Substitutions in a minibinder against a Chitinophaga DUF3347 domain-containing protein

One target aspartate sat where three binder side chains converged: a phenylalanine lay against it, a lysine paired with its charge, and a tyrosine hydrogen-bonded to it. It belonged to the helical part of the site on this DUF3347 domain-containing protein from Chitinophaga. The 83-residue binder laid its first helix across that surface and paired its first strand with a target strand. All structures and outcomes here reflect a model's prediction of the interface, not a laboratory measurement.

Target sequence: MEKVQVGQHEGDGKRENVRLINKFIIYLCPKRKEMRLKLFGMMALAGMTTLAACQQQAKPAEAGDTSRQAAYQAPYPAVFYDSLKIAMNSYYTLTQHLVAADDMKVNDAALDFKRHIDSLPADVLRSDSNIYSIVTSASGGISAELTGLLGETDIEKKRAAYHMVTDMLFDMVKATGLKSDTIYRIYCSMALGEGAYWLSPNTEIHNPYYGESMNGSCVSVTDTLRYQ

Starting binder: NIIRNYFDFKYAIRRIKRAIRILEEKGIEFILEALQLEIDGELYIYVNFKDKNGNPLSPGFLGKSDDPSAFEELKELIKKIAQ

In silico complex, binder last:
């Protein structure tokens, strides 16, 4: 267990460059039956309110928003989108094996997906520094999560890592678009104890968190991203 | 980079929220403070837990925010608070 005190990084004679970027505070009260999770009101810094995220209910798919047509204009090189499509297909294979709870095939698919993520030609995106930052951050995070997934022996811990991978992958795809493809993001409110997402090329429900004993009552399609 | 920092913190907070569920399940009252820090160009997460009076429940935790094993160490700290 690593224990480090903030503010003790200023050693004798040499100061480390430490900068506070963001702050987040959670209060948890003891009476859970009537409790709401409270956010400390001094989180006025932009983009830091988890309470706002919790209060934004998962929505039915709101496909057809005209603001999504801008994503159909995928301005980046074809070599990037070809690689991303291969990575997406390997993600779908990993999803299928999590549905089946086939541990060896999950590990094989995770390794394959990691290879494709690590091979994404992010350098062709350098002329757009925002997209480059999103892709390199997400792909690095996905690769690290897949390494962690491969080190787990408990399928539920593998599924938790898969959820983090899904989150990062969705953020990447939203930013870059895809070429001639449709992606659905599906939500299960009971998954992993607090709800979890996965991505699918169609609306057929095959739940990677519950496997073959799936109950469809907890599931909704929350996003549809359609690319031409 | 504002974009890198935003996603890094978003993902760190999600991991923290999952890790603290055991405290919530046991009804333990706490204040969690999470700070995203940049130390010599690298992103870290600092986490501390306090009781309602502001007294520390544990030593502070510092780890690299892109390292899943750091969050496993945080989970172990949280388990000790829950005992």

Each variant was made from and compared with the reference, the best design up to that point.

Variant 1 combined R14K and E72K. R14, in the first helix, touched target M164 and formed a salt bridge with target D167; E72, in the second helix, had no stable contact. The predicted interaction was stronger than that of the starting design, and both substitutions were kept. K14 preserved arginine's contacts and also packed against D167, perhaps because the shorter cation fitted more snugly, though neither substitution was tested alone.

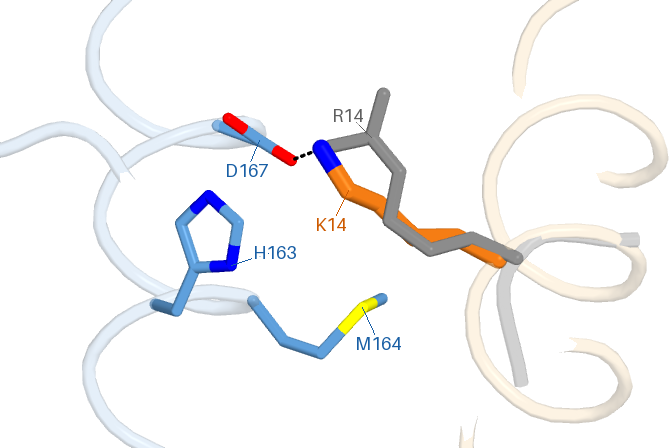
R14K beside target M164 and D167, with the old side chain gray, the new one orange and target residues blue. The close-ups each come from a single predicted structure, whose polar contacts are dashed; the text follows the consensus of the predictions, so the two can differ.

Variant 2 carried E29H and E38Q. Loop residue E29 touched target P30, while strand residue E38 lay against target I21 and R19, pairing with the arginine's backbone and charge. This binder was expected to bind less avidly than the reference. H29 added target C29, and Q38 kept the backbone pairing but traded the salt bridge for a hydrogen bond, plausibly a poorer match for arginine.

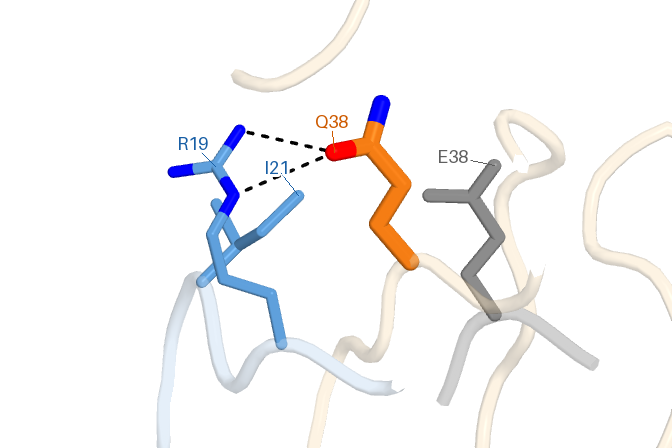
E38Q beside target R19 and I21.

Variant 3 introduced N1S, R15L and E38P. N1 hydrogen-bonded to target S133, helix residue R15 bridged to target E145 and touched target M164, and E38 paired with target R19. The set was predicted to disfavor complex formation strongly. No reliable pose emerged. Proline lacks the amide hydrogen used in strand pairing, and two salt-bridging side chains were removed, so several causes were possible.

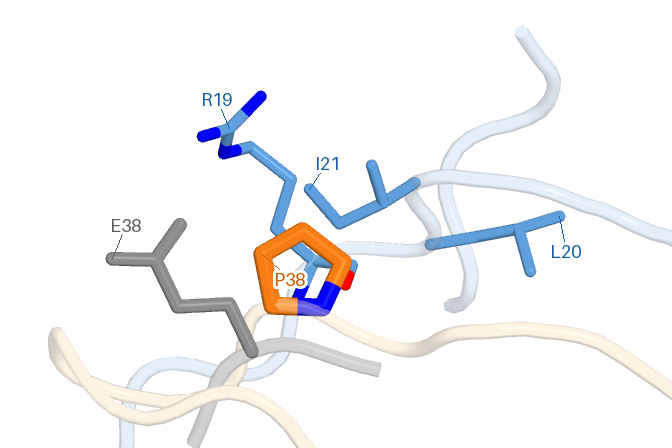
E38P, laid onto the earlier design's pose, near target R19, L20 and I21.

Variant 4 made I3L, D66N and K75E. I3, early in the first helix, rested on target N130 and I134; loop residue D66 and second-helix K75 had no lasting contacts. Predicted recognition improved, and this became the reference. L3 kept the same partners, while binder R15 gained a hydrogen bond to the target G141 backbone and binder R18 a salt bridge with target E145. The benefit may therefore have been indirect.

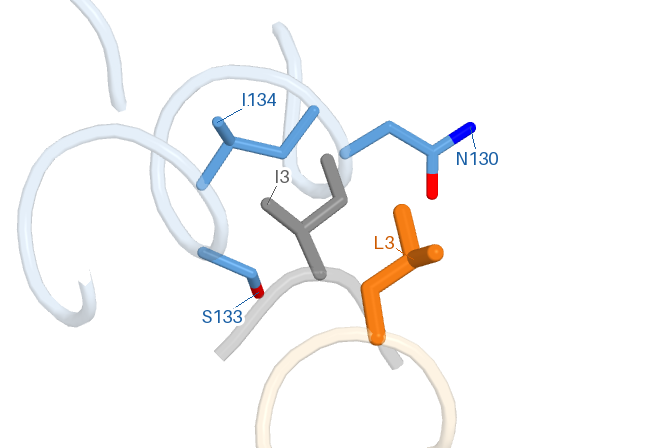
I3L beside target N130, S133 and I134.

Variant 5 placed E33D and L35I in the first strand. E33 formed a salt bridge with target K23, and L35 lay against target L20 and K23. Modelled target engagement was greatly reduced. The packing partners remained, but the bridge vanished. Aspartate may have been too short to reach, although isoleucine's branching could also have contributed.

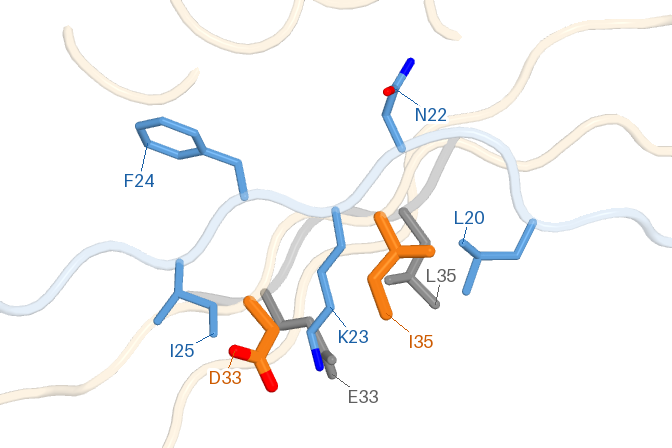
L35I and E33D opposite the target strand around L20 and K23.

Variant 6 combined F7L, D8N and K50Y. F7 touched target I134 and D171, the aspartate where the three side chains met; neighboring D8 and second-strand K50 had no regular partners. Under these substitutions, predicted binding was worse. L7 lost I134, and binder L3 lost target N130, suggesting that the larger ring helped seat this end of the helix.

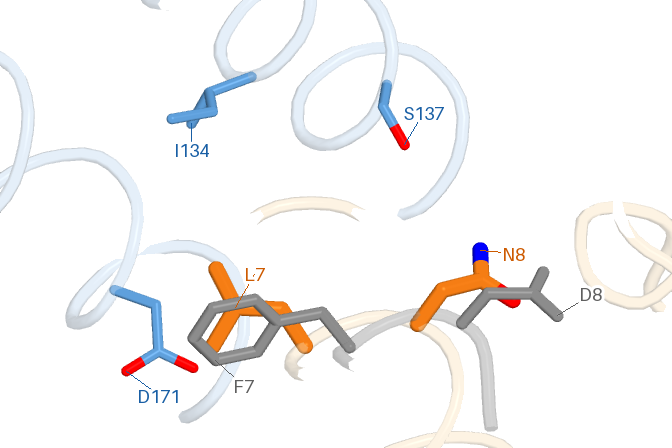
F7L and D8N near target I134, S137 and D171.

Variant 7 carried N1D, K17L and K50Y. N1 bonded to target S133, first-helix K17 lay across target F24 and I26, and K50 had no stable contact. The computed interaction was weaker than the reference's. D1 lost S133, L17 retained only F24, and Y50 found no partner. Lysine's long aliphatic stem may have spanned that hydrophobic patch better than leucine.

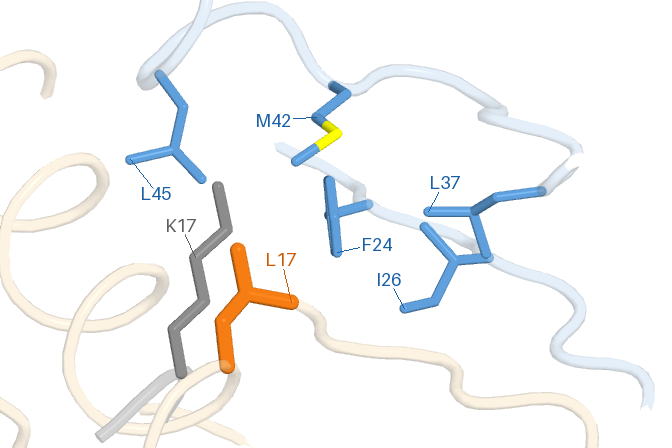
K17L near target F24 and I26.

Variant 8 paired R21K with K50Y. Only R21, late in the first helix, had a target partner, forming a salt bridge with E194 in this reference. The binder was expected to bind less avidly. K21 kept the bridge and Y50 stayed unengaged. Binder K17 lost target I26, but the contacts otherwise explained little.

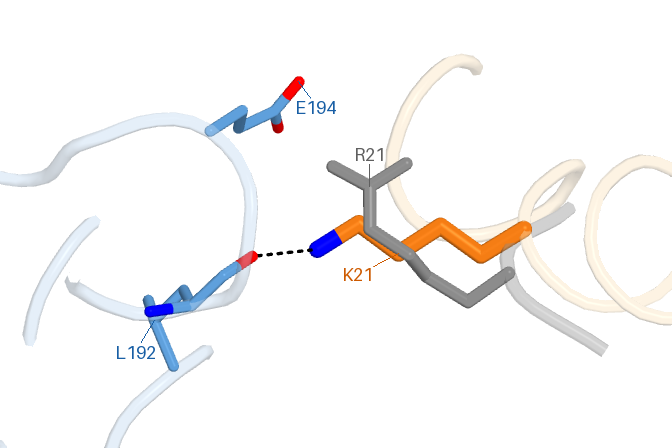
R21K beside target L192 and E194.

Variant 9 joined N1D to R21K and K50Y, thus altering the partners of both target S133 and E194. The combination was predicted to disfavor complex formation strongly. D1 again lost S133, and K21 hydrogen-bonded to the target L192 backbone in place of the salt bridge. The steeper decline than in variant 8 implicated N1D, possibly through its missing hydrogen bond.

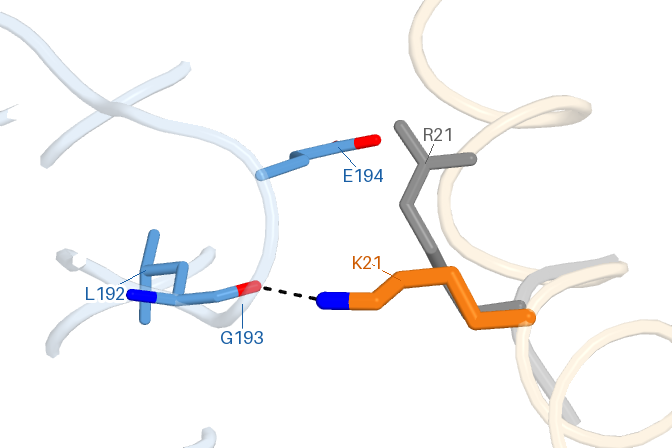
R21K beside target L192, G193 and E194.

Variant 10 introduced N5Y, F7N and F30M. In the helix, N5 touched target I21 and F7 touched target I134 and D171; in the strand, F30 paired with and packed against target L28. Predicted recognition deteriorated. Y5 added a hydrogen bond to target R19 and M30 preserved both L28 contacts, but N7 lost I134. That echoed variant 6 and made position 7 the likeliest cause.

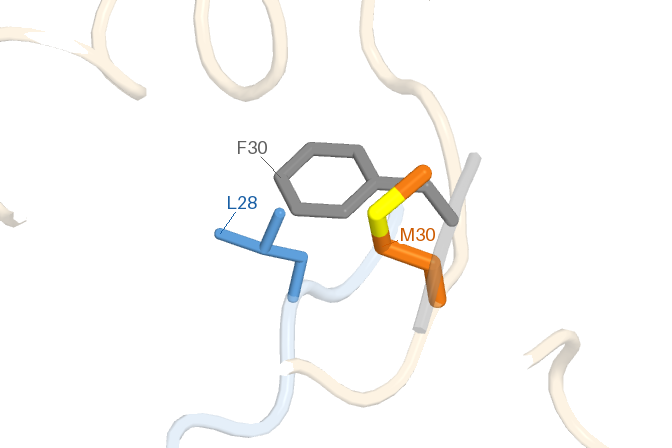
F30M beside target L28.

Variant 11 combined R21K, K50Y and F71H. R21 bridged to target E194, whereas neither K50 nor second-helix F71 consistently reached the target. Modelled engagement improved greatly, and all three passed into the reference. K21 kept the bridge and H71 only grazed target A144, but binder N66 and P68 newly met target G140 and T147, respectively. Since only F71H distinguished this from variant 8, it earned the credit in this background. The smaller, more polar ring perhaps let the second helix and its preceding loop settle closer.

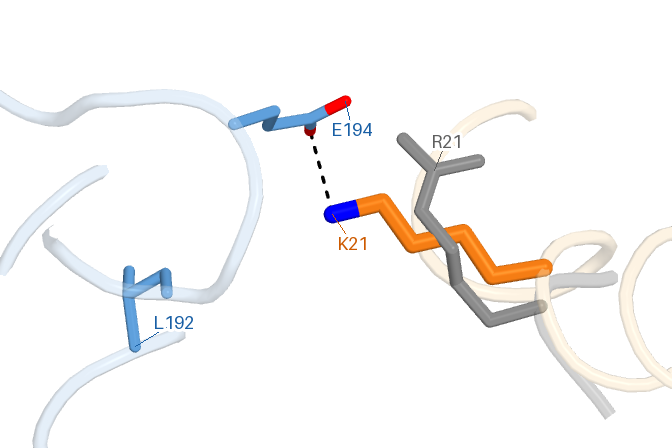
R21K near target L192 and E194.

Variant 12 applied F7L and D8N to the updated reference, where F7 still touched target I134 and D171 and D8 lacked a partner. Predicted binding was much worse. N8 merely brushed target S137, while L7 again lost I134 and binder L3 lost target N130, consistent with a need for phenylalanine's reach.

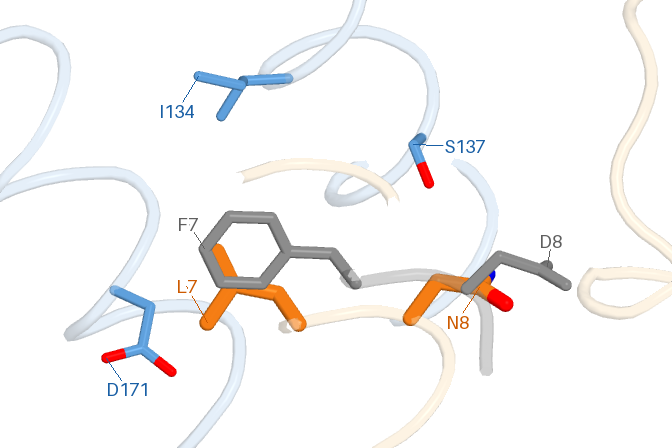
F7L and D8N beside target I134, S137 and D171.

Variant 13 paired D8N with the loop substitution S65I; neither old residue held a target contact. The predicted interaction was stronger than the reference's, and both were kept. N8 hydrogen-bonded to target S137, while I65 made no lasting contact. Binder R18 also gained target M164, and binder N66 gained target A144. The amide may have needed F7 beside it to bond well, though a contribution from S65I could not be excluded.

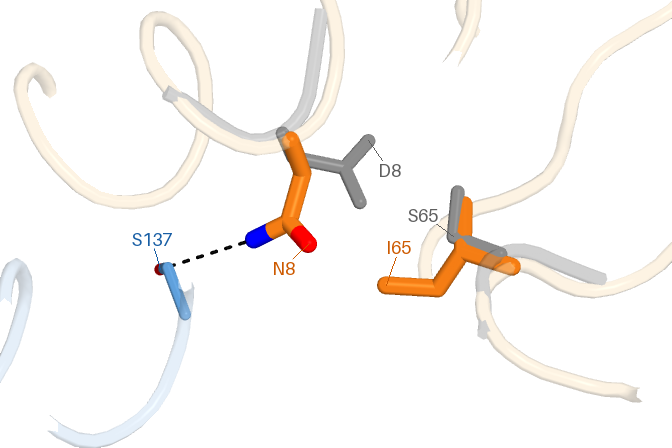
D8N and S65I, shown with target S137.

Variant 14 placed N8K and I20V in the first helix. N8 bonded to target S137, and I20 lightly touched target I26. This binder was expected to bind far less avidly. K8 lost the hydrogen bond, V20 grazed target L28, and binder L3 and Y11 lost target I134 and A138, respectively. A long lysine may have unsettled the helix's seating, but its effect was not isolated.

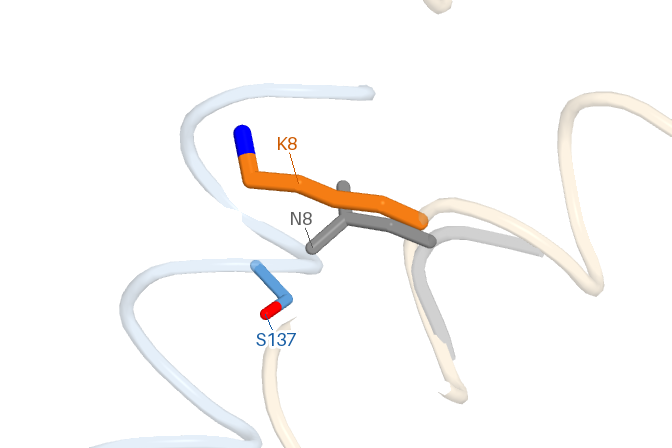
N8K beside target S137.

Variant 15 carried R18Q and E38I. First-helix R18 engaged the target through a salt bridge with E145, a hydrogen bond to the A160 backbone and packing with M164; E38 bridged to target R19. The pair was predicted to disfavor complex formation strongly. Q18 retained only M164, and I38 kept just the backbone pairing and contact with target I21. Losing two complementary charges was the probable cost.

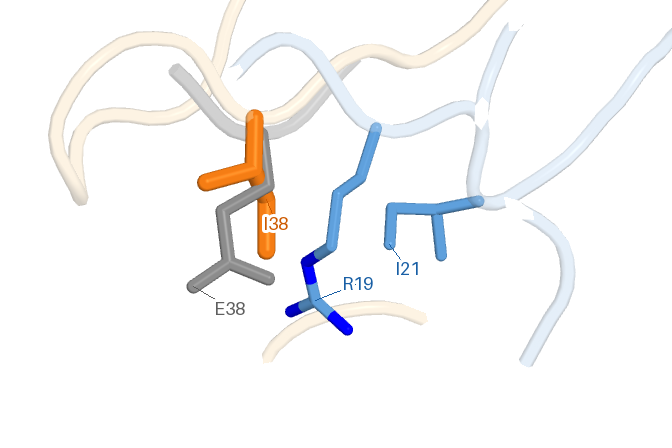
E38I beside target R19 and I21.

The best design overall was variant 13, with a confidently modelled interface and predicted binding far better than at the start. It carried I3L, D8N, R14K, R21K, K50Y, S65I, D66N, F71H, E72K and K75E.

Final binder: NILRNYFNFKYAIKRIKRAIKILEEKGIEFILEALQLEIDGELYIYVNFYDKNGNPLSPGFLGKINDPSAHKELEELIKKIAQ

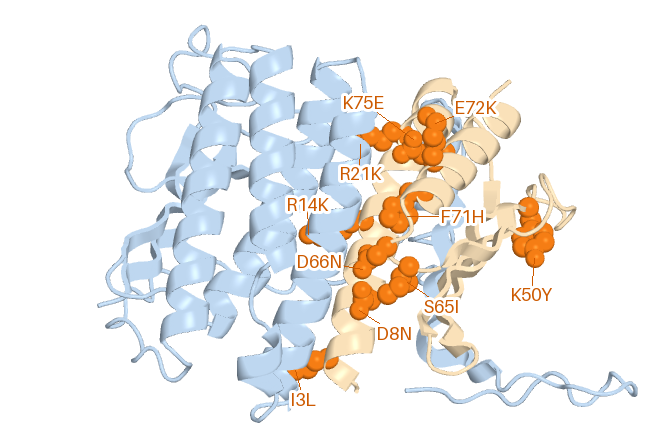
The final complex, with the target pale blue, the binder pale orange and side chains that differ from the start as orange spheres.

Along the target strand, the predictions favored backbone pairing by binder residues 30 to 40, with glutamates at 33 and 38 facing target K23 and R19, and with binder F9, I13 and K17 covering target F24. Variants that shortened E33, neutralized E38 or put proline there all fared worse, though each carried other substitutions.

Along the target helices, they favored an aromatic ring at position 7 against target I134, neutral amides at 1 and 8 for target S133 and S137, and binder K10 and Y11, never varied, at target D171. Cations at 14, 15, 18 and 21 complemented target D167, E145 and the nearby loop's E194. Histidine was preferred to phenylalanine at 71 despite scarcely reaching the target. The changes to avoid, by these predictions, were shrinking F7, putting a charge at 1 or 8, and stripping the charge from salt-bridging side chains.